Designing a minibinder against a PRD domain

The target is a PRD domain-containing protein from Liquorilactobacillus uvarum, shown here as what may be a single domain. Its site is a mostly helical surface mixing nonpolar and charged side chains.

Target sequence: MAINLVEKELDVNLPQTEITAIAMHFINSQVINIPSITDNTFNLISVKAISYVESYFNIRIDQNGFSYNRFIMHLRYYLIRISENKQIVDEASTAMIRTFKQESPKIYKCTKQIVVMIDEILNSKSTDDEMFYLMIYVKRIVVKSLNNKE

Starting binder, a helical design of 94 residues: SFEGLSEEEKEKVQRDMEAEMALAFLSVLLENPDVPPDGKEVIRLAIESYNVWKEFVKAKSTDLDKAEKLYKKWKKLYKKLKKAFKEYKKKENQ

This is the structural model for those sequences.
Amino acid sequence: MAINLVEKELDVNLPQTEITAIAMHFINSQVINIPSITDNTFNLISVKAISYVESYFNIRIDQNGFSYNRFIMHLRYYLIRISENKQIVDEASTAMIRTFKQESPKIYKCTKQIVVMIDEILNSKSTDDEMFYLMIYVKRIVVKSLNNKE
Amino acid sequence: SFEGLSEEEKEKVQRDMEAEMALAFLSVLLENPDVPPDGKEVIRLAIESYNVWKEFVKAKSTDLDKAEKLYKKWKKLYKKLKKAFKEYKKKENQ
């Protein structure tokens, strides 16, 4: 069967949306305790992270919005990995962080403050790869908030 | 650079990152004793299915025979995953 028939019959984004949907099911499950971070600790970190972003960019994030909910979900994933000492490692991220530092220095600096805060609260050490992923979500919520002001 | 990507390209990068973060989370949860056996089976199938898909994406530009075998493997795993997840969700509501 030719490879071009495969691409015609397939939504190339289906596996990404399916794995994300399955993860969302389990994180929201009442049957399964998510290990290692209390709700109080997660709420503290979330409030501080949002406050840093709002103050640094002089914006107000819509906490009923899609971008906020995505940021909070991925923050929860990130904190669980850090607390289990299962930080993502990907050598390509170091170059991408350098690019972000040059092209979006405010995003870099704001995200660095968030990572330092998280590592202090959890007594942990985030990798550059985890910081890179967090920078993407910070940028997304900032761009969304700035575009809505226009 | 990332900033030079089109909006569609940026969205694809974001979806790929979200999937990798979901994969990492499910890998942690697979070792959680609170997850029942049928939940662990869903998680195992999700991880295996996604990893086979990633190998397919890598192969499809360079090795069409390998890519075809990987797609067939993925399709079987994906069908098993969808069935297992549907049954798991039904059982949770009982």
């Amino acid at each position: 069967m030719a490879i071009n028939l495969v691409e015609k019959e397939l939504d190339v984004n289906l596996p990404q949306t399916e794995i994300t949907a399955i993860a969302m099911h389990f994180i929201n499950s009442q049957v399964i305790n998510i290990p290692s971070i209390t709700d109080n600790t997660f709420n503290l970190i979330s409030v501080k992270a949002i406050s840093y972003v709002e103050s640094y960019f002089n914006i107000r994030i819509d906490q009923n919005g899609f971008s906020y909910n995505r940021f909070i979900m991925h923050l929860r994933y990130y904190l669980i990995r850090i607390s289990e000492n299962k930080q993502i490692v990907d050598e390509a991220s170091t170059a991408m962080i350098r690019t972000f530092k040059q092209e979006s220095p405010k995003i870099y600096k704001c995200t660095k403050q968030i990572v330092v805060m998280i590592d202090e609260i959890l007594n942990s050490k985030s990798t550059d790869d985890e910081m890179f992923y967090l920078m993407i979500y910070v940028k997304r919520i900032v761009v969304k908030s700035l575009n809505n002001k226009e | 650079s990332f900033e030079g990507l089109s909006e569609e390209e940026k969205e694809k990068v974001q979806r790929d990152m979200e999937a990798e973060m979901a994969l990492a989370f499910l890998s942690v949860l697979l070792e959680n004793p609170d997850v029942p056996p049928d939940g662990k089976e869903v998680i195992r199938l999700a991880i295996e299915s996604y990893n086979v898909w990633k190998e397919f994406v890598k192969a499809k530009s360079t090795d069409l025979d390998k890519a075809e075998k990987l797609y067939k493997k993925w399709k079987k795993l994906y069908k098993k995953l969808k069935k297992a997840f549907k049954e798991y969700k039904k059982k949770e509501n009982q």

All structures and binding effects here are computed, and only experiments could confirm them. Each mutant is built from and compared with the reference, the best design so far.

Problem: Does the E3K, R15T, L26K mutant gain or lose affinity?

Solution: It loses a great deal of predicted affinity. In the reference, Glu3 forms a salt bridge with the target's Lys139, Arg15 hydrogen-bonds to its Asn13, and Leu26 rests on its Ile19, Ile22 and Ala23. The mutant cannot be placed reliably, but a lysine on that nonpolar patch is a plausible cost.

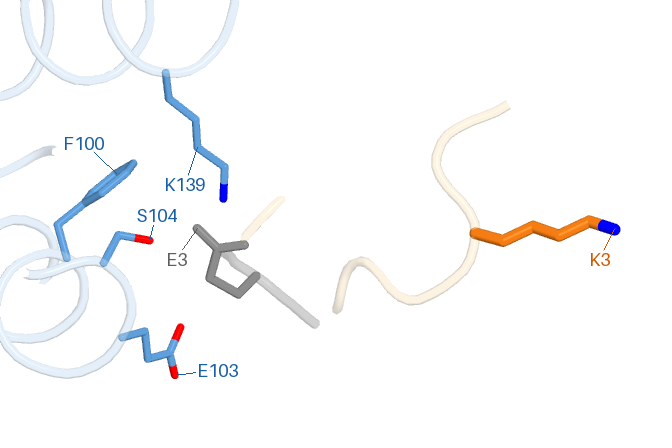
E3K laid onto the earlier pose near the target's Glu103 and Lys139, with the old side chain gray, the new one orange and target residues blue. Each close-up shows one of several predicted models, with close polar atoms joined by dashes; the text follows the consensus of the predictions, so the two can differ.

Problem: Is the E18Y, L26H, E31Q mutant worth pursuing?

Solution: No, it is predicted to bind far worse, and its position is uncertain. It removes the acids that pair with the target's Arg70 and Arg140 (Glu18) and Lys86 (Glu31), and again makes binder position 26 polar. Any of these could hurt.

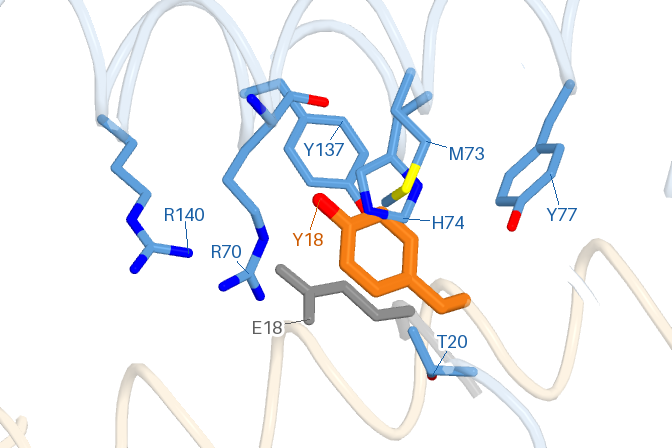
E18Y laid onto the earlier pose near the target's Arg70, His74 and Arg140.

Problem: After F25Q and Y88L, does binding go down?

Solution: Yes, predicted binding falls. Phe25, in the binder's first helix, normally lies against the target's Ala23, Ile27, Tyr77 and Ile80, while Tyr88, in the third, covers its Phe26. No dependable pose emerges, though glutamine seems ill suited to such hydrophobic neighbours.

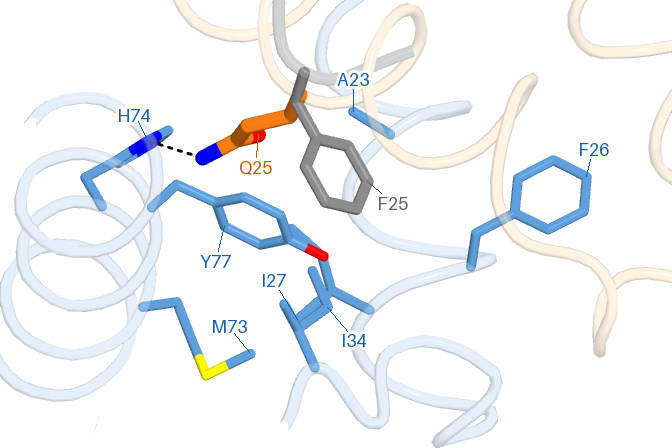
F25Q near the target's Ala23, Ile27 and Tyr77.

Problem: Would you keep or drop the Q14R, E18K mutant?

Solution: Drop it; predicted binding suffers. The binder's Gln14 touches the target's Arg140, and Glu18 pairs with both that arginine and Arg70. Adding positive charge here probably causes repulsion, although the model settles on no clear placement.

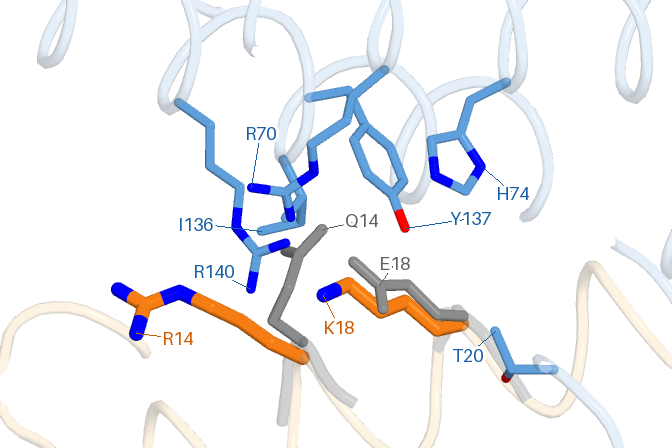
Q14R and E18K near the target's Arg70 and Arg140.

Problem: Is affinity gained or lost with Q14F, M21H and L29I?

Solution: Predicted affinity is gained, making this the new reference. Phe14 keeps glutamine's contact with the target's Arg140 and adds its Tyr137, plausibly because a flat ring packs well against both. His21 gives up methionine's contact with the target's His74 but hydrogen-bonds to its Tyr137. Ile29 keeps leucine's partners, and the target's Arg140 now pairs with the binder's Glu11 instead of Glu18. No single mutation can claim the gain.

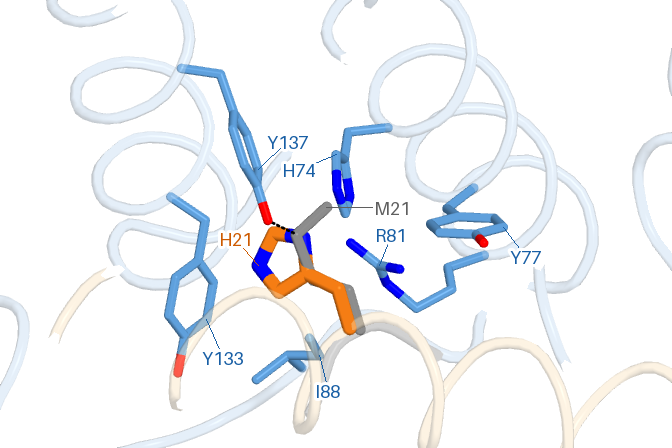
M21H near the target's His74, Tyr133 and Tyr137.

Problem: Is the V42S, Y71F mutant worth following up?

Solution: Not for binding, which is predicted to be about unchanged, so the reference stays. Val42 only grazes the target's Ile22 and Phe26, and Tyr71 touches its Val6 and Leu10. Neither replacement holds a contact, suggesting that these matter little here.

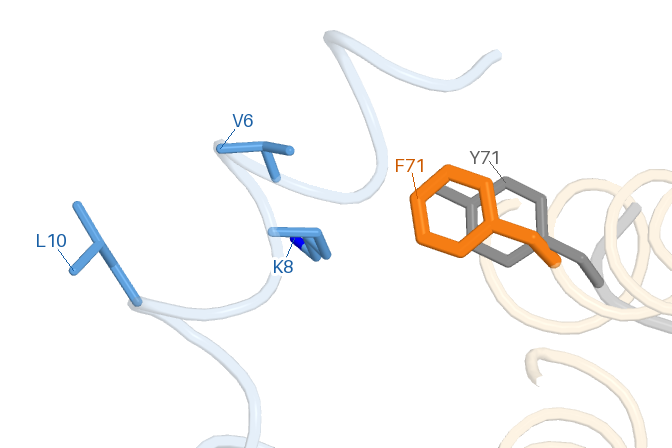
Y71F near the target's Val6 and Leu10.

Problem: Do F25Q and N32I lower binding?

Solution: Yes, modelled binding goes down. Gln25 still reaches the target's Ile27 and Tyr77 but loses Ala23, Phe26 and Ile80. The binder's loop residue 32, previously at the fringe, now packs against the target's Ile32, which evidently does not compensate. Both F25Q mutants lose, suggesting that this position needs a nonpolar side chain.

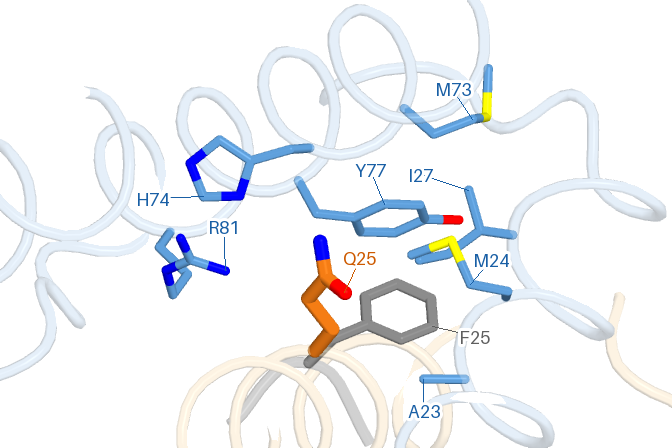
F25Q near the target's Ala23, Ile27 and Tyr77.

Problem: Should the E18D, V28I mutant be kept or dropped?

Solution: Keep it as the new reference; predicted binding improves. The shorter Asp18 retains the salt bridge to the target's Arg70 and trades a hydrogen bond with its His74 for hydrogen bonding with Tyr137, which the binder's His21 releases. Ile28 extends valine's contacts with the target's Glu84 and Lys86 to Ile80 and Arg81. Either the repositioned acid or the added packing could be responsible.

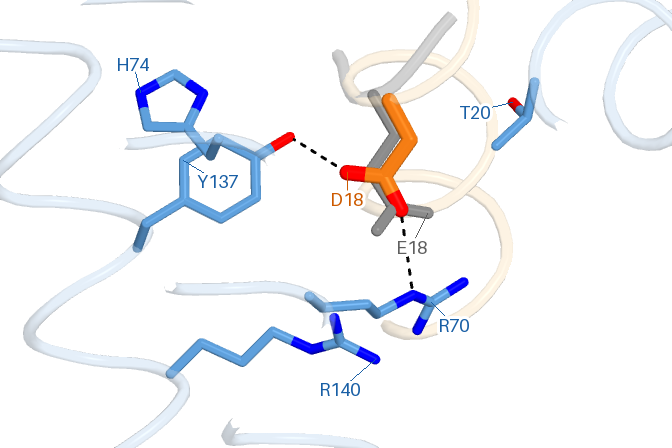
E18D near the target's Arg70, His74 and Tyr137.

Problem: Which way does affinity move with F14Y, A22L and L26I?

Solution: Predicted affinity drops, and the binder shifts. Tyr14 leaves the target's Tyr137 and Arg140 for its Phe100 and Phe132, while Ile26 loses the target's Ile22 and Ala23. Leu22 touches more than alanine does, but its bulk may force the move, which breaks the salt bridges from the binder's Glu11 to the target's Arg70 and Arg140.

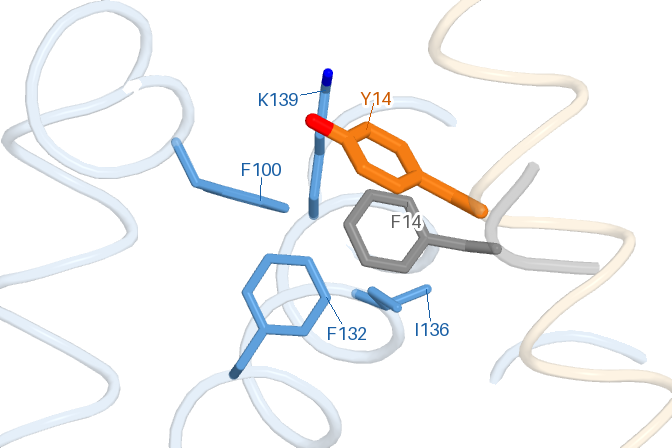
F14Y near the target's Phe100, Phe132 and Ile136, with the old binder laid onto the new pose.

Problem: Is the P36W, Y50W mutant worth taking further?

Solution: No, its computed binding is far worse. Trp36 gives a previously unengaged binder loop position a contact with the target's Val31, and Trp50 keeps tyrosine's partners, the target's Pro15, Gln16 and Ile19. Some packing by the binder's Leu26, Val42 and Ala46 disappears, but the contacts hardly explain so large a loss.

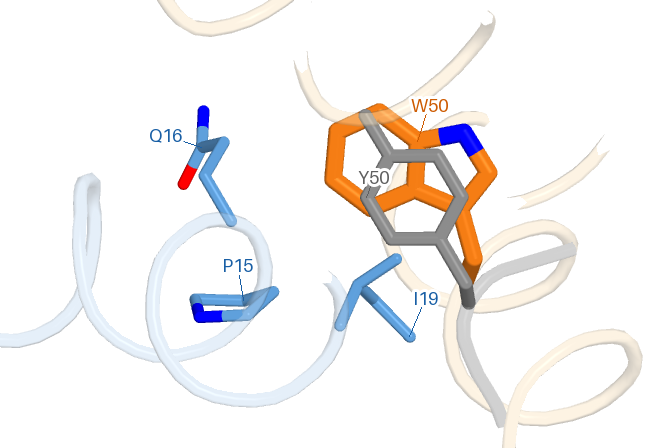
Y50W near the target's Pro15, Gln16 and Ile19.

Problem: Does binding fall after F25V and Y78F?

Solution: No, predicted binding rises sharply, and this becomes the reference. Val25 keeps the target's Ile27, Tyr77 and Ile80 while giving up Ala23, Phe26 and Ile34. Phe78, lacking tyrosine's hydroxyl, adds the target's Pro15 to its Leu14 and Glu18. The binder's Glu7 also gains a salt bridge to the target's Arg140. A smaller, still nonpolar residue 25 may let the helix seat better, though Y78F could contribute just as much.

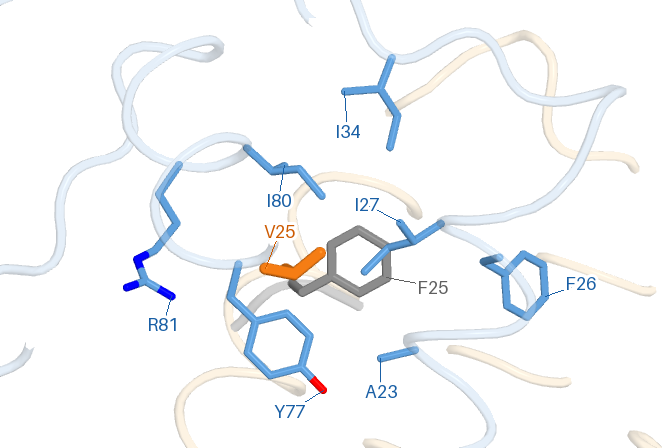
F25V near the target's Ile27, Tyr77 and Ile80.

Problem: Would you keep the A19M, E92Y mutant?

Solution: Drop it; modelled binding weakens. Met19 adds the target's Pro15 to alanine's contacts, but Tyr92 abandons glutamate's hydrogen bond to the target's His25. The binder's Asp16 also loses its hydrogen bond to the target's Gln16, and Glu7 its salt bridge to Arg140. The extra packing apparently cannot repay these losses.

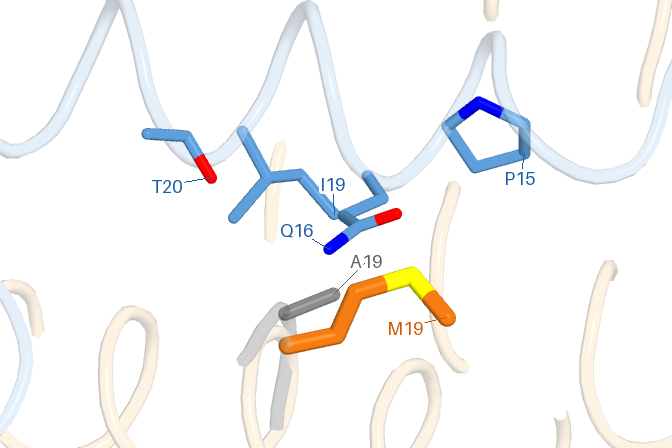
A19M near the target's Pro15, Gln16 and Ile19.

Problem: Does the E3V, D16N mutant gain or lose affinity?

Solution: It loses heavily in predicted affinity. Asn16 preserves the hydrogen bond to the target's Gln16, but Val3 cannot replace the salt bridge to its Lys139. The binder's Glu7 and Phe14 lose contacts too. Glu3 may anchor this end of the binder, though both mutations remove a negative charge.

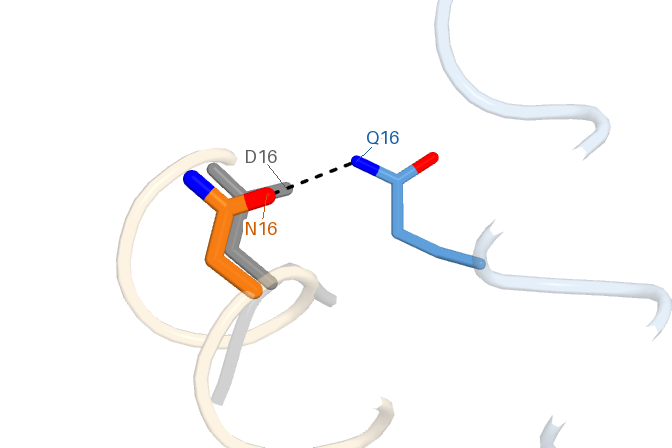
D16N beside the target's Gln16.

Problem: Is the K10R, E92K mutant worth pursuing?

Solution: No, it is expected to bind worse. Lys10 merely brushes the target's Arg140, and Arg10 finds no stable partner. Lys92 loses the hydrogen bond to the target's His25. Both mutants that replace Glu92 fall back, hinting that this bond matters.

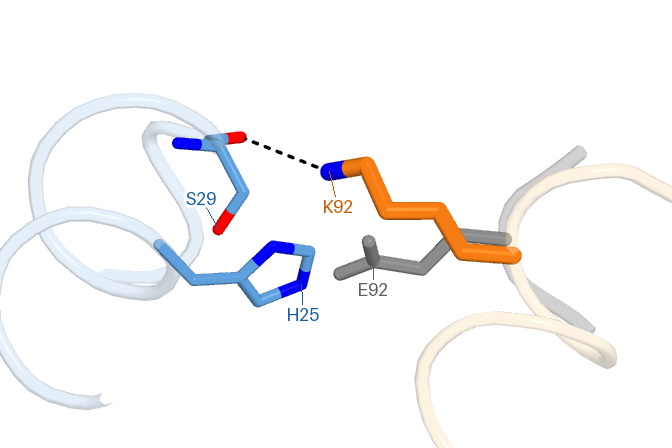
E92K near the target's His25 and Ser29.

Problem: With R15Y and I29M, does binding go down?

Solution: Yes, it is predicted to decline. Tyr15 keeps the target's Asn13 and Gln16 and reaches its Arg70, which the binder's Phe14 stops touching. Met29 extends from the target's Phe26 to its Ile27 and Ile34. Both residues touch more, so the contacts leave this loss largely unexplained.

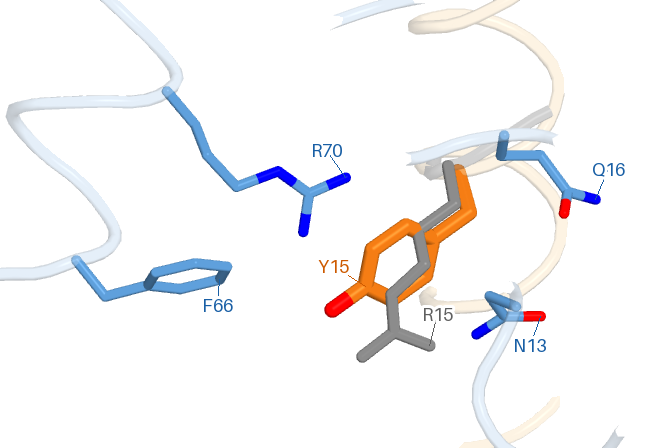
R15Y near the target's Asn13, Gln16 and Arg70.

Problem: Keep or drop the F85I, Y88I mutant?

Solution: Drop it; computed binding suffers. In the binder's third helix, Ile85 retains the target's Ile22 but loses its His25, and Ile88 no longer reaches its Phe26. Aromatic rings probably span a gap that isoleucine cannot.

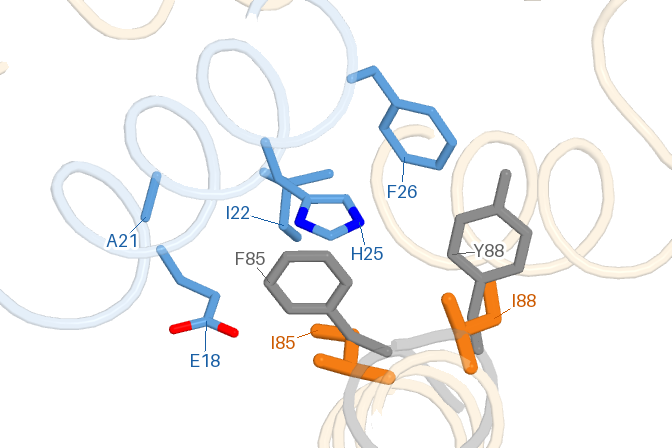
F85I and Y88I near the target's Ile22, His25 and Phe26.

Problem: Is affinity gained or lost with I29V and I43V?

Solution: Neither; predicted affinity stays about level, and the reference is retained. Both valines still touch the target's Phe26, and Val29 adds its Ile34, so the trimmed methyl groups seem dispensable.

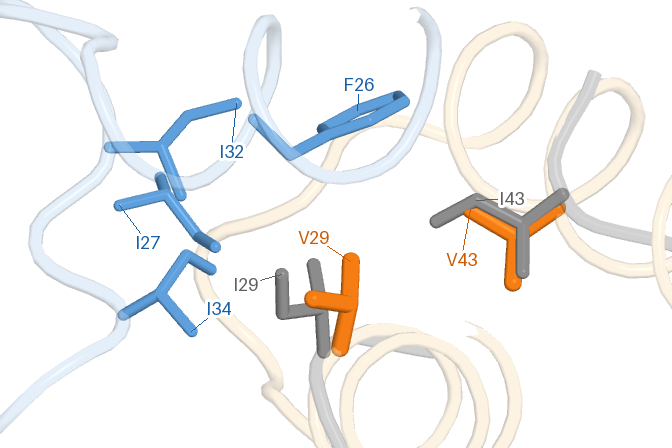
I29V and I43V near the target's Phe26 and Ile34.

The best design overall carries Q14F, E18D, M21H, F25V, V28I, L29I and Y78F. It is predicted to bind far better than the start, with a confidently modelled interface.

Final sequence: SFEGLSEEEKEKVFRDMDAEHALAVLSIILENPDVPPDGKEVIRLAIESYNVWKEFVKAKSTDLDKAEKLYKKWKKLFKKLKKAFKEYKKKENQ

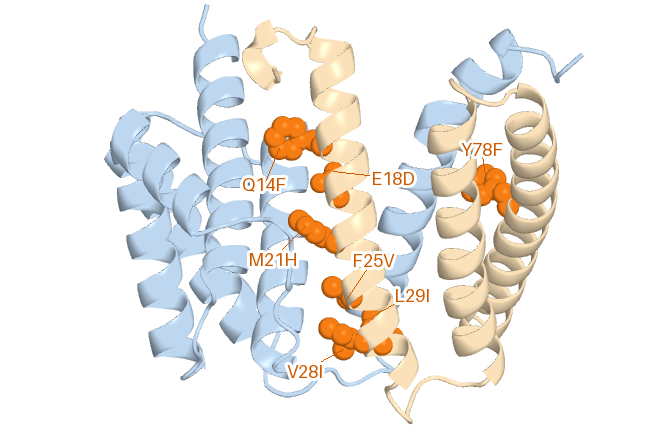
The final complex, with the target pale blue, the binder pale orange and side chains that differ from the start as orange spheres.

What does this target want? Most mutations were tested in combination, so the preferences at single positions are inferences. On its basic side, the predictions favor binder acids: Glu3 for the target's Lys139, Glu7 and Glu11 for its Arg140, and Asp18 for its Arg70. Nearby, Phe14 packs on both arginines and Tyr137, and His21 ends up hydrogen-bonded to the target's His74.

On the hydrophobic side, they favor a small nonpolar residue at binder position 25, leucine at 26, isoleucine at 28 and compact aliphatic residues at 29 and 43. The third helix does best with Phe78, Phe85 and Tyr88 against the target's helix from Leu14 to Phe26, and with Glu92 bonded to its His25.

The predictions argue against positive charge at binder positions 3, 14 and 18, polar residues at 25 and 26, and losing the rings at 85 and 88. They also discourage adding bulk simply to touch more of the target, since mutants enlarged at 19, 22, 36 or 50 all fare worse.